Scientist: The target is the ribonuclease VapC from an uncultured Phycisphaerae bacterium, possibly just one domain of the protein.

Target sequence: MTGAPVAFLLDTNCWMEVIRGRPNAADVQALLAEVPAIRLALSDFSLHSVGVVMRRKGIVGQFSTFIADVGIGVAVDVVTLGTDDMRRVADACVAHGLDFDDAYQYVAAELHGLKLVSLDAGFDRTPNGRLTPAAALQAFRDEQSRQQKQQP

Starting minibinder, 65 residues: NLFKIIFKYFKELVRKVYRKLLKNGFSKEVLELVEKSAELLKKNRKKESSKPEFAELAKKLEKYL

Predicted starting complex, target first:
Amino acid sequence: MTGAPVAFLLDTNCWMEVIRGRPNAADVQALLAEVPAIRLALSDFSLHSVGVVMRRKGIVGQFSTFIADVGIGVAVDVVTLGTDDMRRVADACVAHGLDFDDAYQYVAAELHGLKLVSLDAGFDRTPNGRLTPAAALQAFRDEQSRQQKQQP
Amino acid sequence: NLFKIIFKYFKELVRKVYRKLLKNGFSKEVLELVEKSAELLKKNRKKESSKPEFAELAKKLEKYL
């Protein structure tokens, strides 16, 4: 059984969980540590939001180190939406009852064939849903187990 | 400069092969090669000398385009 490797778009709230030291930070950190960086992505919106929050917290001097340590823009993909794709964002707002920020992440994940990783259960009402960080790590581990069985 | 050109080419190559894997599914060997190459890119974003490793891995990756 051969399928596409699982790959993830981490919603803004995953990054904020780590930066702000919130209760689910360990789950996100485990995902970032164990999953190869090539399988991970964030949107340009999420990256901008990290910068804004770091500035507010007086730690924006760490922004370049954060980018480097995670591998953003090199191994970890930065997803953007063009003008033609922004129509889809508006459609997702209407179709799924998402606010514009959430609809952006939803469309970014959908267009790039990524599983959305988010702490926002509001995505559960959408056709594509979301994985929590812990569920995303488990999905990766399940794939690794299946691929080990394939190897002669 | 030349390093930046080579780095950009290698990065784009790694990404292109990975997108093919996402679409079609490949053997574990190809996926591991892509993951190794991406980790090398991450380690060497700071203009350090890794040109021979990039060329070696690029040659392997080009087989899968």

Where does the binder sit?

Colleague: Its first two helices cover the target's Pro5, the stretch from Pro36 to Arg39, and the segment from Val70 to Asp77. That surface combines hydrophobic side chains, accessible backbone and some charge. All structures and outcomes here are computed, and none has been confirmed by experiment.

Scientist: Taking the start as the incumbent, what does the binder replacement p.Glu39Lys do?

Colleague: Predicted affinity decreases. In the binder's second helix, Glu39 hydrogen-bonds to the backbone of the target's Ala37. Lysine cannot accept a hydrogen bond as a carboxylate can, which may explain the loss, though the variant's placement is too uncertain to inspect. Glu39 stays.

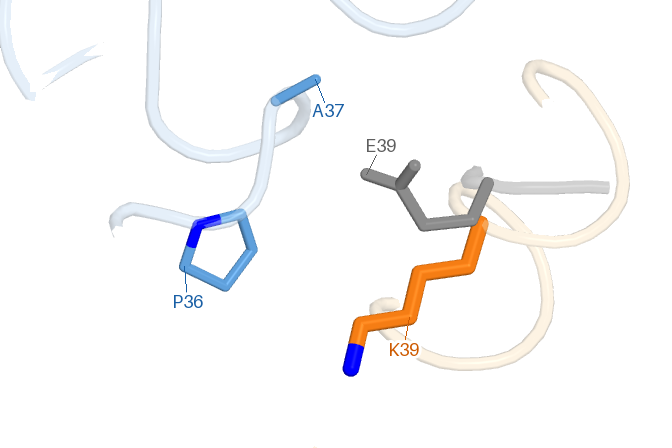
The p.Glu39Lys replacement near target Pro36 and Ala37, with the old side chain gray, the new one orange and target residues blue. Here and below, any dashes link polar atoms that lie close in one sampled model; some don't hold up in repeat predictions, and the text doesn't count them.

Scientist: What about p.Tyr18Phe together with p.Phe26Met?

Colleague: The pair increases predicted affinity and becomes the incumbent. In the first helix, Phe18 keeps tyrosine's packing against target Ile38 and Arg39 and adds Pro5 and Ala7, nonpolar neighbors that plausibly suit a ring without a hydroxyl. In the following loop, Phe26 only grazes target Thr2, whereas Met26 hydrogen-bonds to it through the backbone. Binder Lys28 also gains a bond to the backbone of target Gln147, while binder Leu22, Val34 and Glu35 lose some packing. Neither replacement can be credited alone.

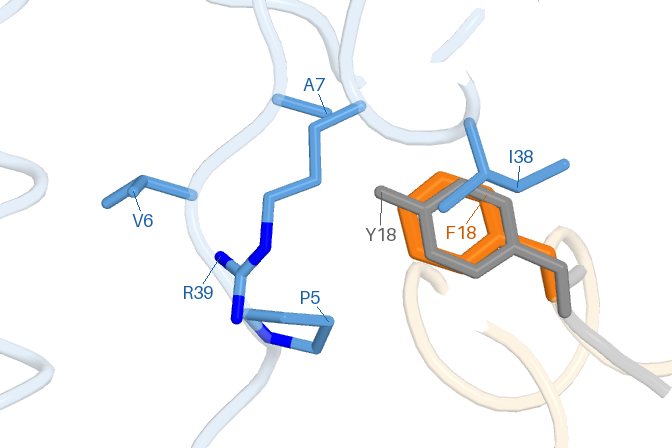
The p.Tyr18Phe replacement with target Pro5, Ala7, Ile38 and Arg39.

Scientist: And p.Ser27Pro, in that same loop?

Colleague: Predicted affinity increases, so the proline is carried forward. Serine hardly reaches the target's Met1, but proline rests against it. Its ring offers nonpolar surface and may also steady the loop beside the target's N-terminus.

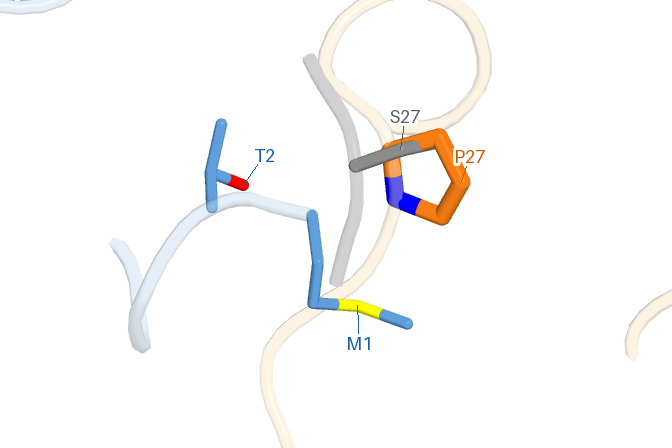
The p.Ser27Pro replacement beside target Met1 and Thr2.

Scientist: How does a variant with p.Arg15Glu and p.Arg19Lys fare?

Colleague: There is a large decrease in predicted affinity, and both arginines stay. From the first helix, each forms a salt bridge with target Asp77, and Arg15 also bonds to the backbone of Val74 and Ala75. Lys19 keeps its bridge, but Glu15 merely brushes Val74, and binder Lys11 loses its bond to the backbone of target Gly73. An acid facing Asp77 and backbone carbonyls is the likelier culprit, although this variant cannot separate the two.

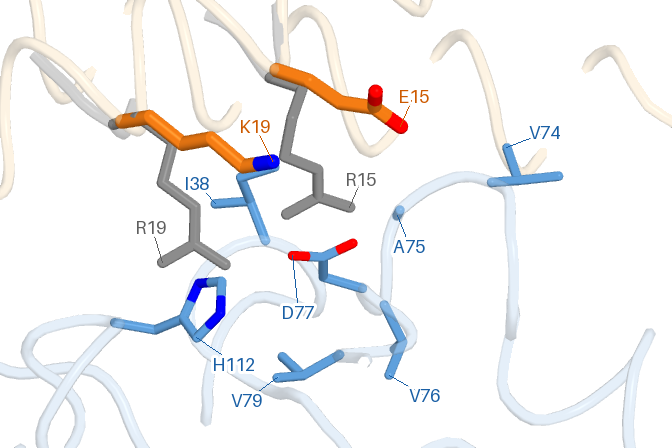
The p.Arg15Glu and p.Arg19Lys replacements with target Val74, Ala75 and Asp77.

Scientist: What happens with p.Val34Ala?

Colleague: It decreases predicted affinity and is dropped. In the incumbent, Val34 on the second helix is again packed against target Ile38, which alanine scarcely reaches. The smaller side chain probably leaves that hydrophobic residue less well covered.

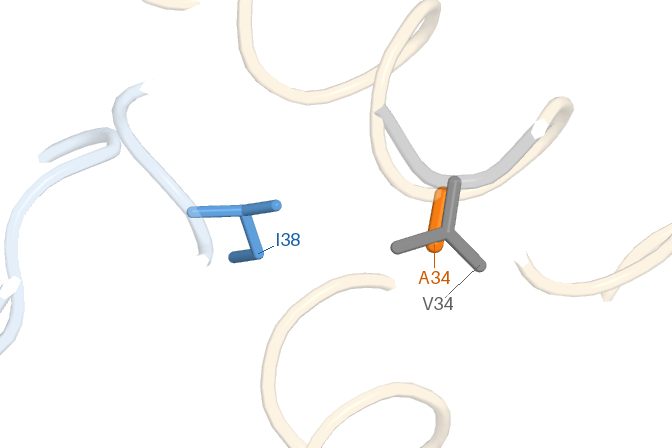
The p.Val34Ala replacement next to target Ile38.

Scientist: What do p.Glu12Lys, p.Leu21Ala and p.Leu57Phe do together?

Colleague: They increase predicted affinity, making this the new incumbent. Position 21, in the first helix, packs against target Pro5 as either leucine or alanine. Position 12 in that helix and position 57 in the third have no lasting target contact before or after. The contacts don't explain this gain.

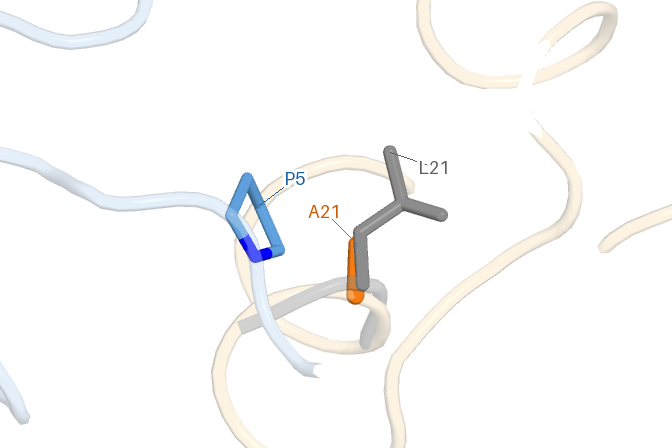
The p.Leu21Ala replacement next to target Pro5.

Scientist: And p.Arg19Lys by itself?

Colleague: Predicted affinity is essentially unchanged, and the incumbent keeps Arg19. Its salt bridge to target Asp77 gives way to a marginal contact from lysine, so that bridge seems dispensable. This also points to Glu15 as the problem in the earlier pair, although the background differs.

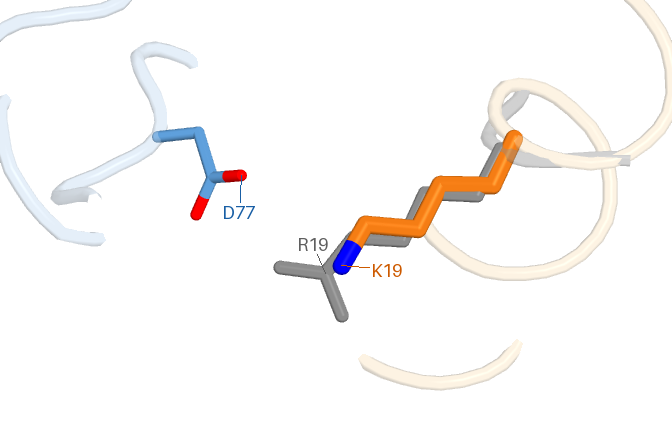
The p.Arg19Lys replacement near target Asp77.

Scientist: How about p.Met26Glu, p.Ala38Val and p.Leu41Phe?

Colleague: Predicted affinity decreases sharply, so none is kept. In the incumbent, Met26 bonds through its backbone to target Thr2, while in the second helix Ala38 sits against target Ile38 and Leu41 skims Val74. The variant has no reliable bound arrangement. Extra bulk could crowd the helix, or charge could disturb the loop, but the cause is unresolved.

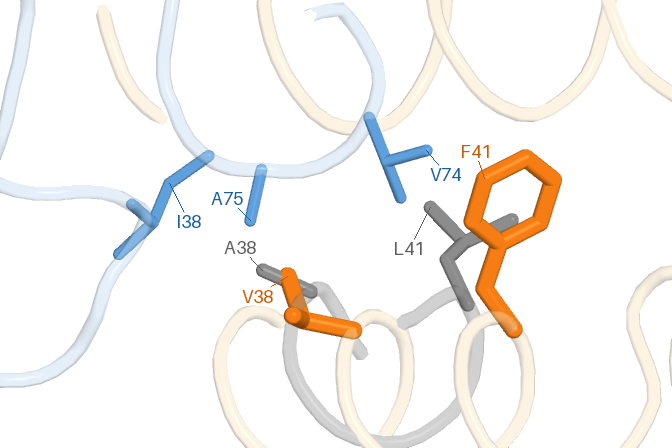
The p.Ala38Val and p.Leu41Phe replacements with target Ile38, Val74 and Ala75.

Scientist: What comes of p.Arg15Phe, p.Arg19His and p.Gly25Ser?

Colleague: A steep decrease in predicted affinity leaves the incumbent in place. Its arginines pair with target Asp77, Arg15 bonds to the backbone of Ala75, and Gly25 in the loop lightly touches target Thr2, Gly3 and Ala4. The variant cannot be placed with confidence. Phenylalanine's side chain cannot donate a hydrogen bond, and serine may restrict the loop, but any of the replacements could contribute.

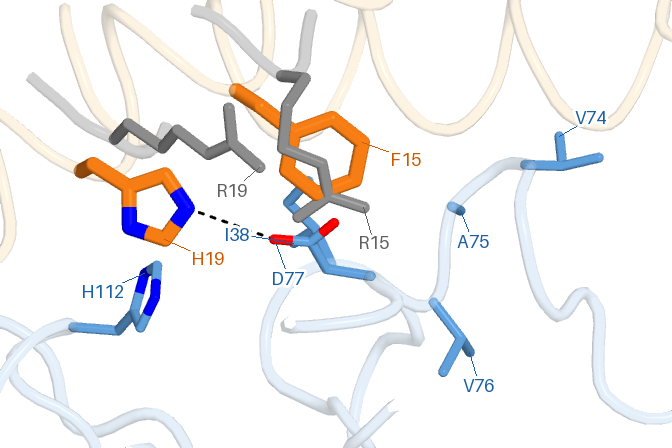
The p.Arg15Phe and p.Arg19His replacements with target Val74, Ala75 and Asp77.

Scientist: What about p.Lys11His with p.Glu39Ala?

Colleague: This variant decreases predicted affinity greatly and is set aside. In the first helix, His11 still packs on target Val74, but bonds to that residue's backbone where lysine bonds to Gly73's. Ala39 loses the link to target Ala37. Binder Arg15 and Arg45 gain contacts with Val74, while binder Lys28, Glu35 and Lys42 lose packing. The result fits a role for Glu39, without isolating it.

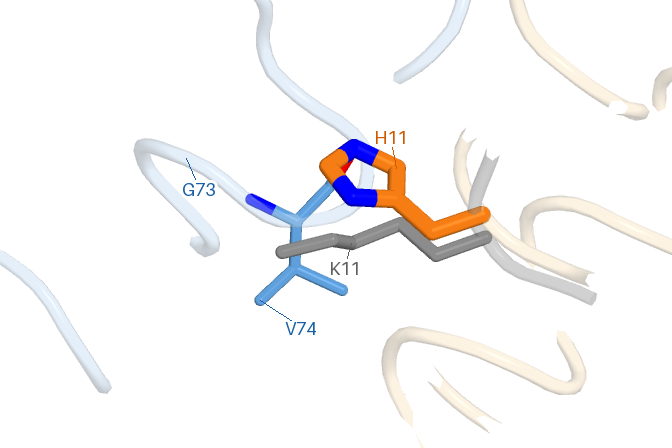
The p.Lys11His replacement with target Gly73 and Val74.

Scientist: And p.Val34Met with p.Lys42Trp?

Colleague: Again predicted affinity decreases steeply, and neither is retained. In the incumbent's second helix, Val34 now just grazes target Ile38, and Lys42 lies against Gly71. No dependable complex emerges for the variant. A longer methionine or a broad tryptophan ring might not fit here, but that is conjecture.

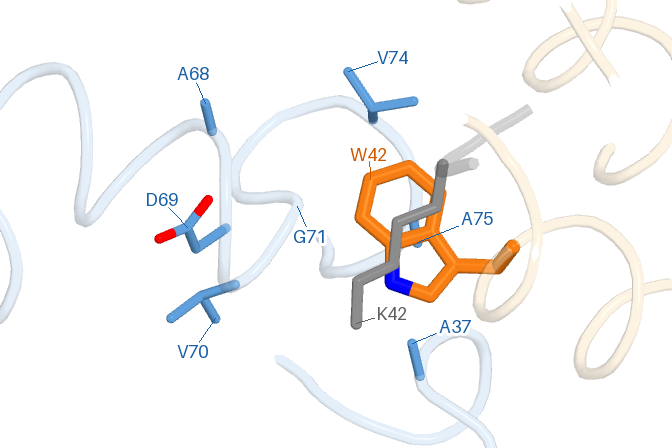
The p.Lys42Trp replacement with target Asp69, Val70, Gly71 and Val74.

Scientist: What does p.Arg15His do?

Colleague: Predicted affinity holds about level, so Arg15 remains. Histidine gives up the salt bridge to target Asp77 and the bond to Ala75's backbone, but bonds to Val74's backbone and packs against Ile38, Ala75 and Asp77. I infer that hydrogen bonding and packing can substitute for the charge pair. That fits the poor showing of the glutamate and phenylalanine variants, whose side chains offer no donor there.

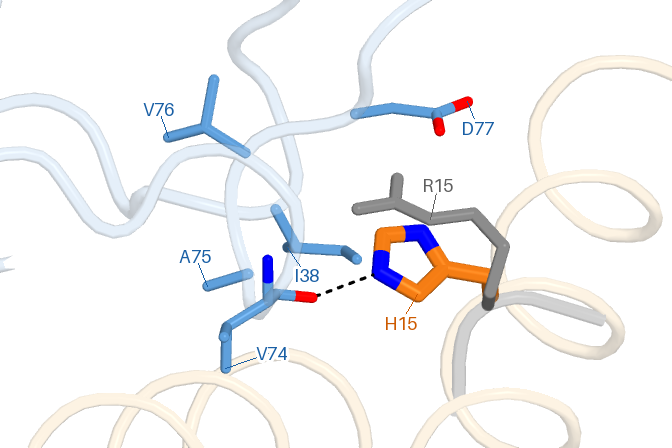
The p.Arg15His replacement with target Ile38, Val74, Ala75 and Asp77.

Scientist: How does p.Lys28Asp turn out?

Colleague: Predicted affinity decreases by a wide margin, and Lys28 stays. From the start of the second helix, lysine lies along target Gln147 and Gln151. Aspartate keeps Gln147, loses Gln151 and hydrogen-bonds to Thr2, while binder Arg45 gains packing on target Val74. Lysine's reach or positive charge may matter, though these contacts hardly account for so large a loss.

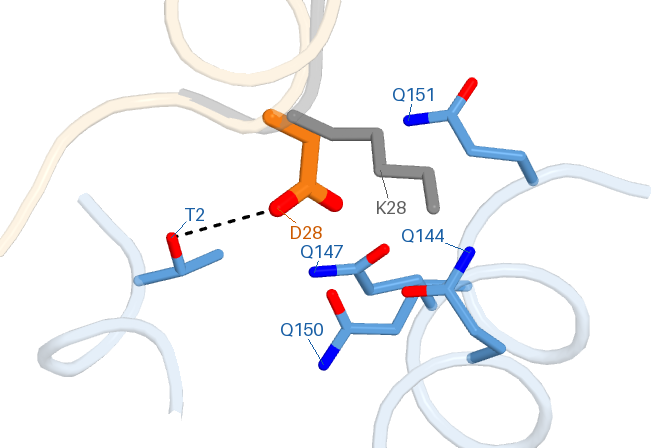
The p.Lys28Asp replacement with target Thr2, Gln147 and Gln151.

Scientist: What about p.Glu35Gln and p.Lys42Arg together?

Colleague: They decrease predicted affinity and are not carried forward. In the second helix, Gln35 preserves packing on target Pro36 and Ile38, but the salt bridge to Arg39 becomes a neutral hydrogen bond. Arg42 rests on target Gly71 just as lysine does. Binder Glu39 also loses its bond to target Ala37. Weaker charge pairing is a plausible cause, but arginine may share the blame.

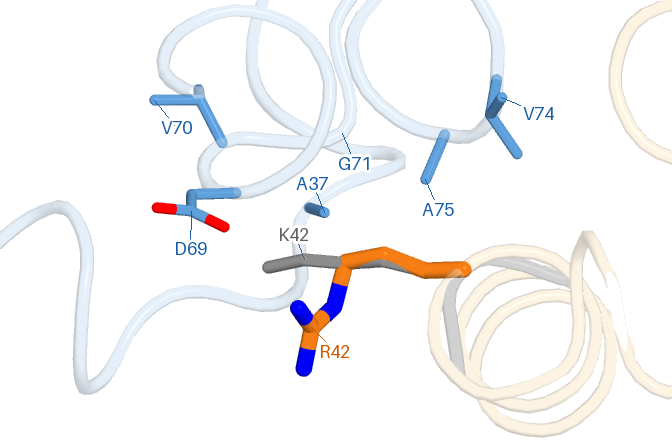
The p.Lys42Arg replacement with target Ala37, Val70 and Gly71.

Scientist: And p.Val14Tyr?

Colleague: The decrease in predicted affinity is large, so valine stays. Val14, in the first helix, makes only faint contact with target Ile38, and with tyrosine the binder's position becomes uncertain. The ring is probably too big for this spot. A light contact need not mean there is room to fill.

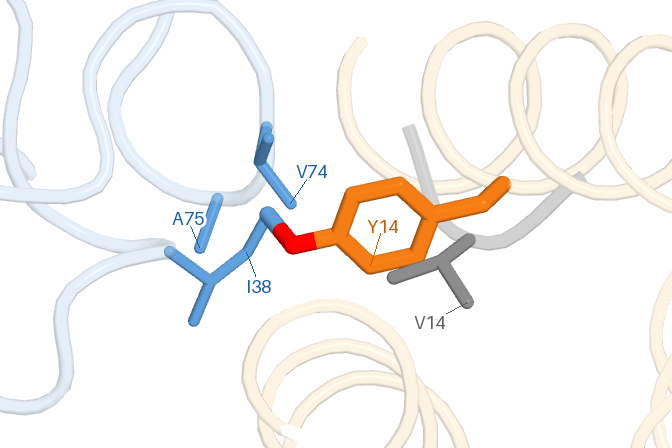
The p.Val14Tyr replacement with target Ile38, Val74 and Ala75.

Scientist: What is the effect of p.Leu22Val with p.Glu32Lys?

Colleague: Predicted affinity decreases, and the incumbent stands. Near the end of the first helix, Leu22 brushes target Ala4, Pro5, Ala7 and His112 through Leu114, whereas valine packs only on Gly113. In the second helix, Lys32 loses glutamate's slight contact with target Gln151. Binder Arg15 gains a bond to the backbone of target Ile38. Leucine's broad coverage may be useful, but the charge reversal could matter too.

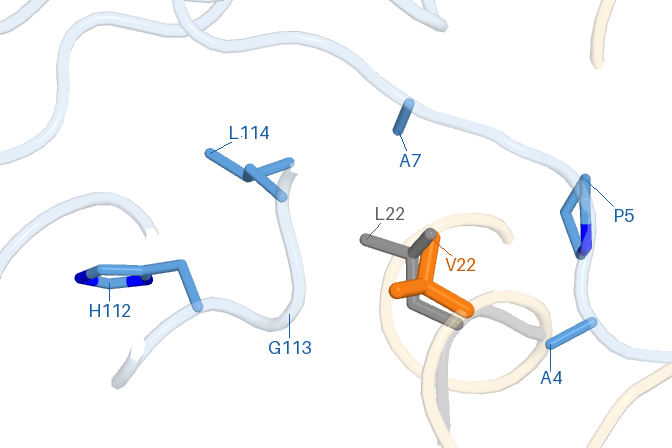
The p.Leu22Val replacement with target Ala4, Pro5, Ala7, His112, Gly113 and Leu114.

Scientist: Which design is best overall?

Colleague: The one carrying p.Glu12Lys, p.Tyr18Phe, p.Leu21Ala, p.Phe26Met, p.Ser27Pro and p.Leu57Phe. Its predicted affinity is far higher than the start's, and its interface is modelled with confidence.

Final sequence: NLFKIIFKYFKKLVRKVFRKALKNGMPKEVLELVEKSAELLKKNRKKESSKPEFAEFAKKLEKYL

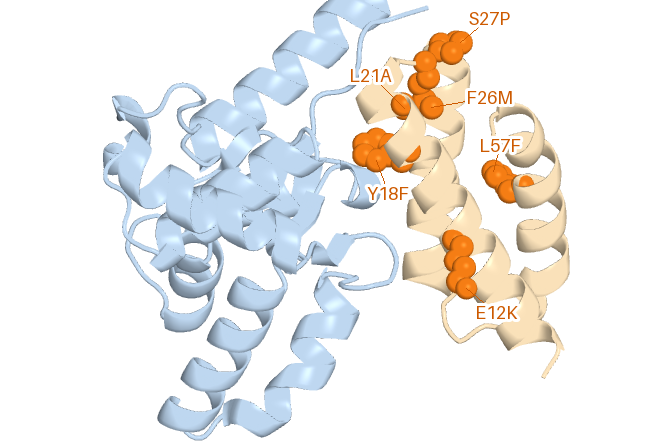
The final complex, with the target pale blue, the binder pale orange and side chains that differ from the start as orange spheres.

Scientist: So what does this target want from a binder?

Colleague: The predictions favor nonpolar cover for the target's Pro5, Ile38 and Val74, supplied by binder Phe7, Phe18, Ala21, Leu31 and Ala38, with valine preferred to alanine at 34. They favor a loop with Met26 and Pro27 against the target's N-terminus, followed by Lys28 reaching target Gln147 and Gln151.

Polar groups complete the modelled interface. Binder Lys11 and either arginine or histidine at 15 donate hydrogen bonds to the target backbone from Gly73 to Ala75, while position 19 accepts arginine or lysine. Acids at binder positions 35 and 39 suit target Arg39 and the Ala37 backbone.

The predictions argue against tyrosine at binder position 14, aspartate at 28 and lysine at 39. With less certainty, because those replacements come in combinations, they also disfavor an acid or phenylalanine at 15 and added bulk at 34, 38, 41 and 42.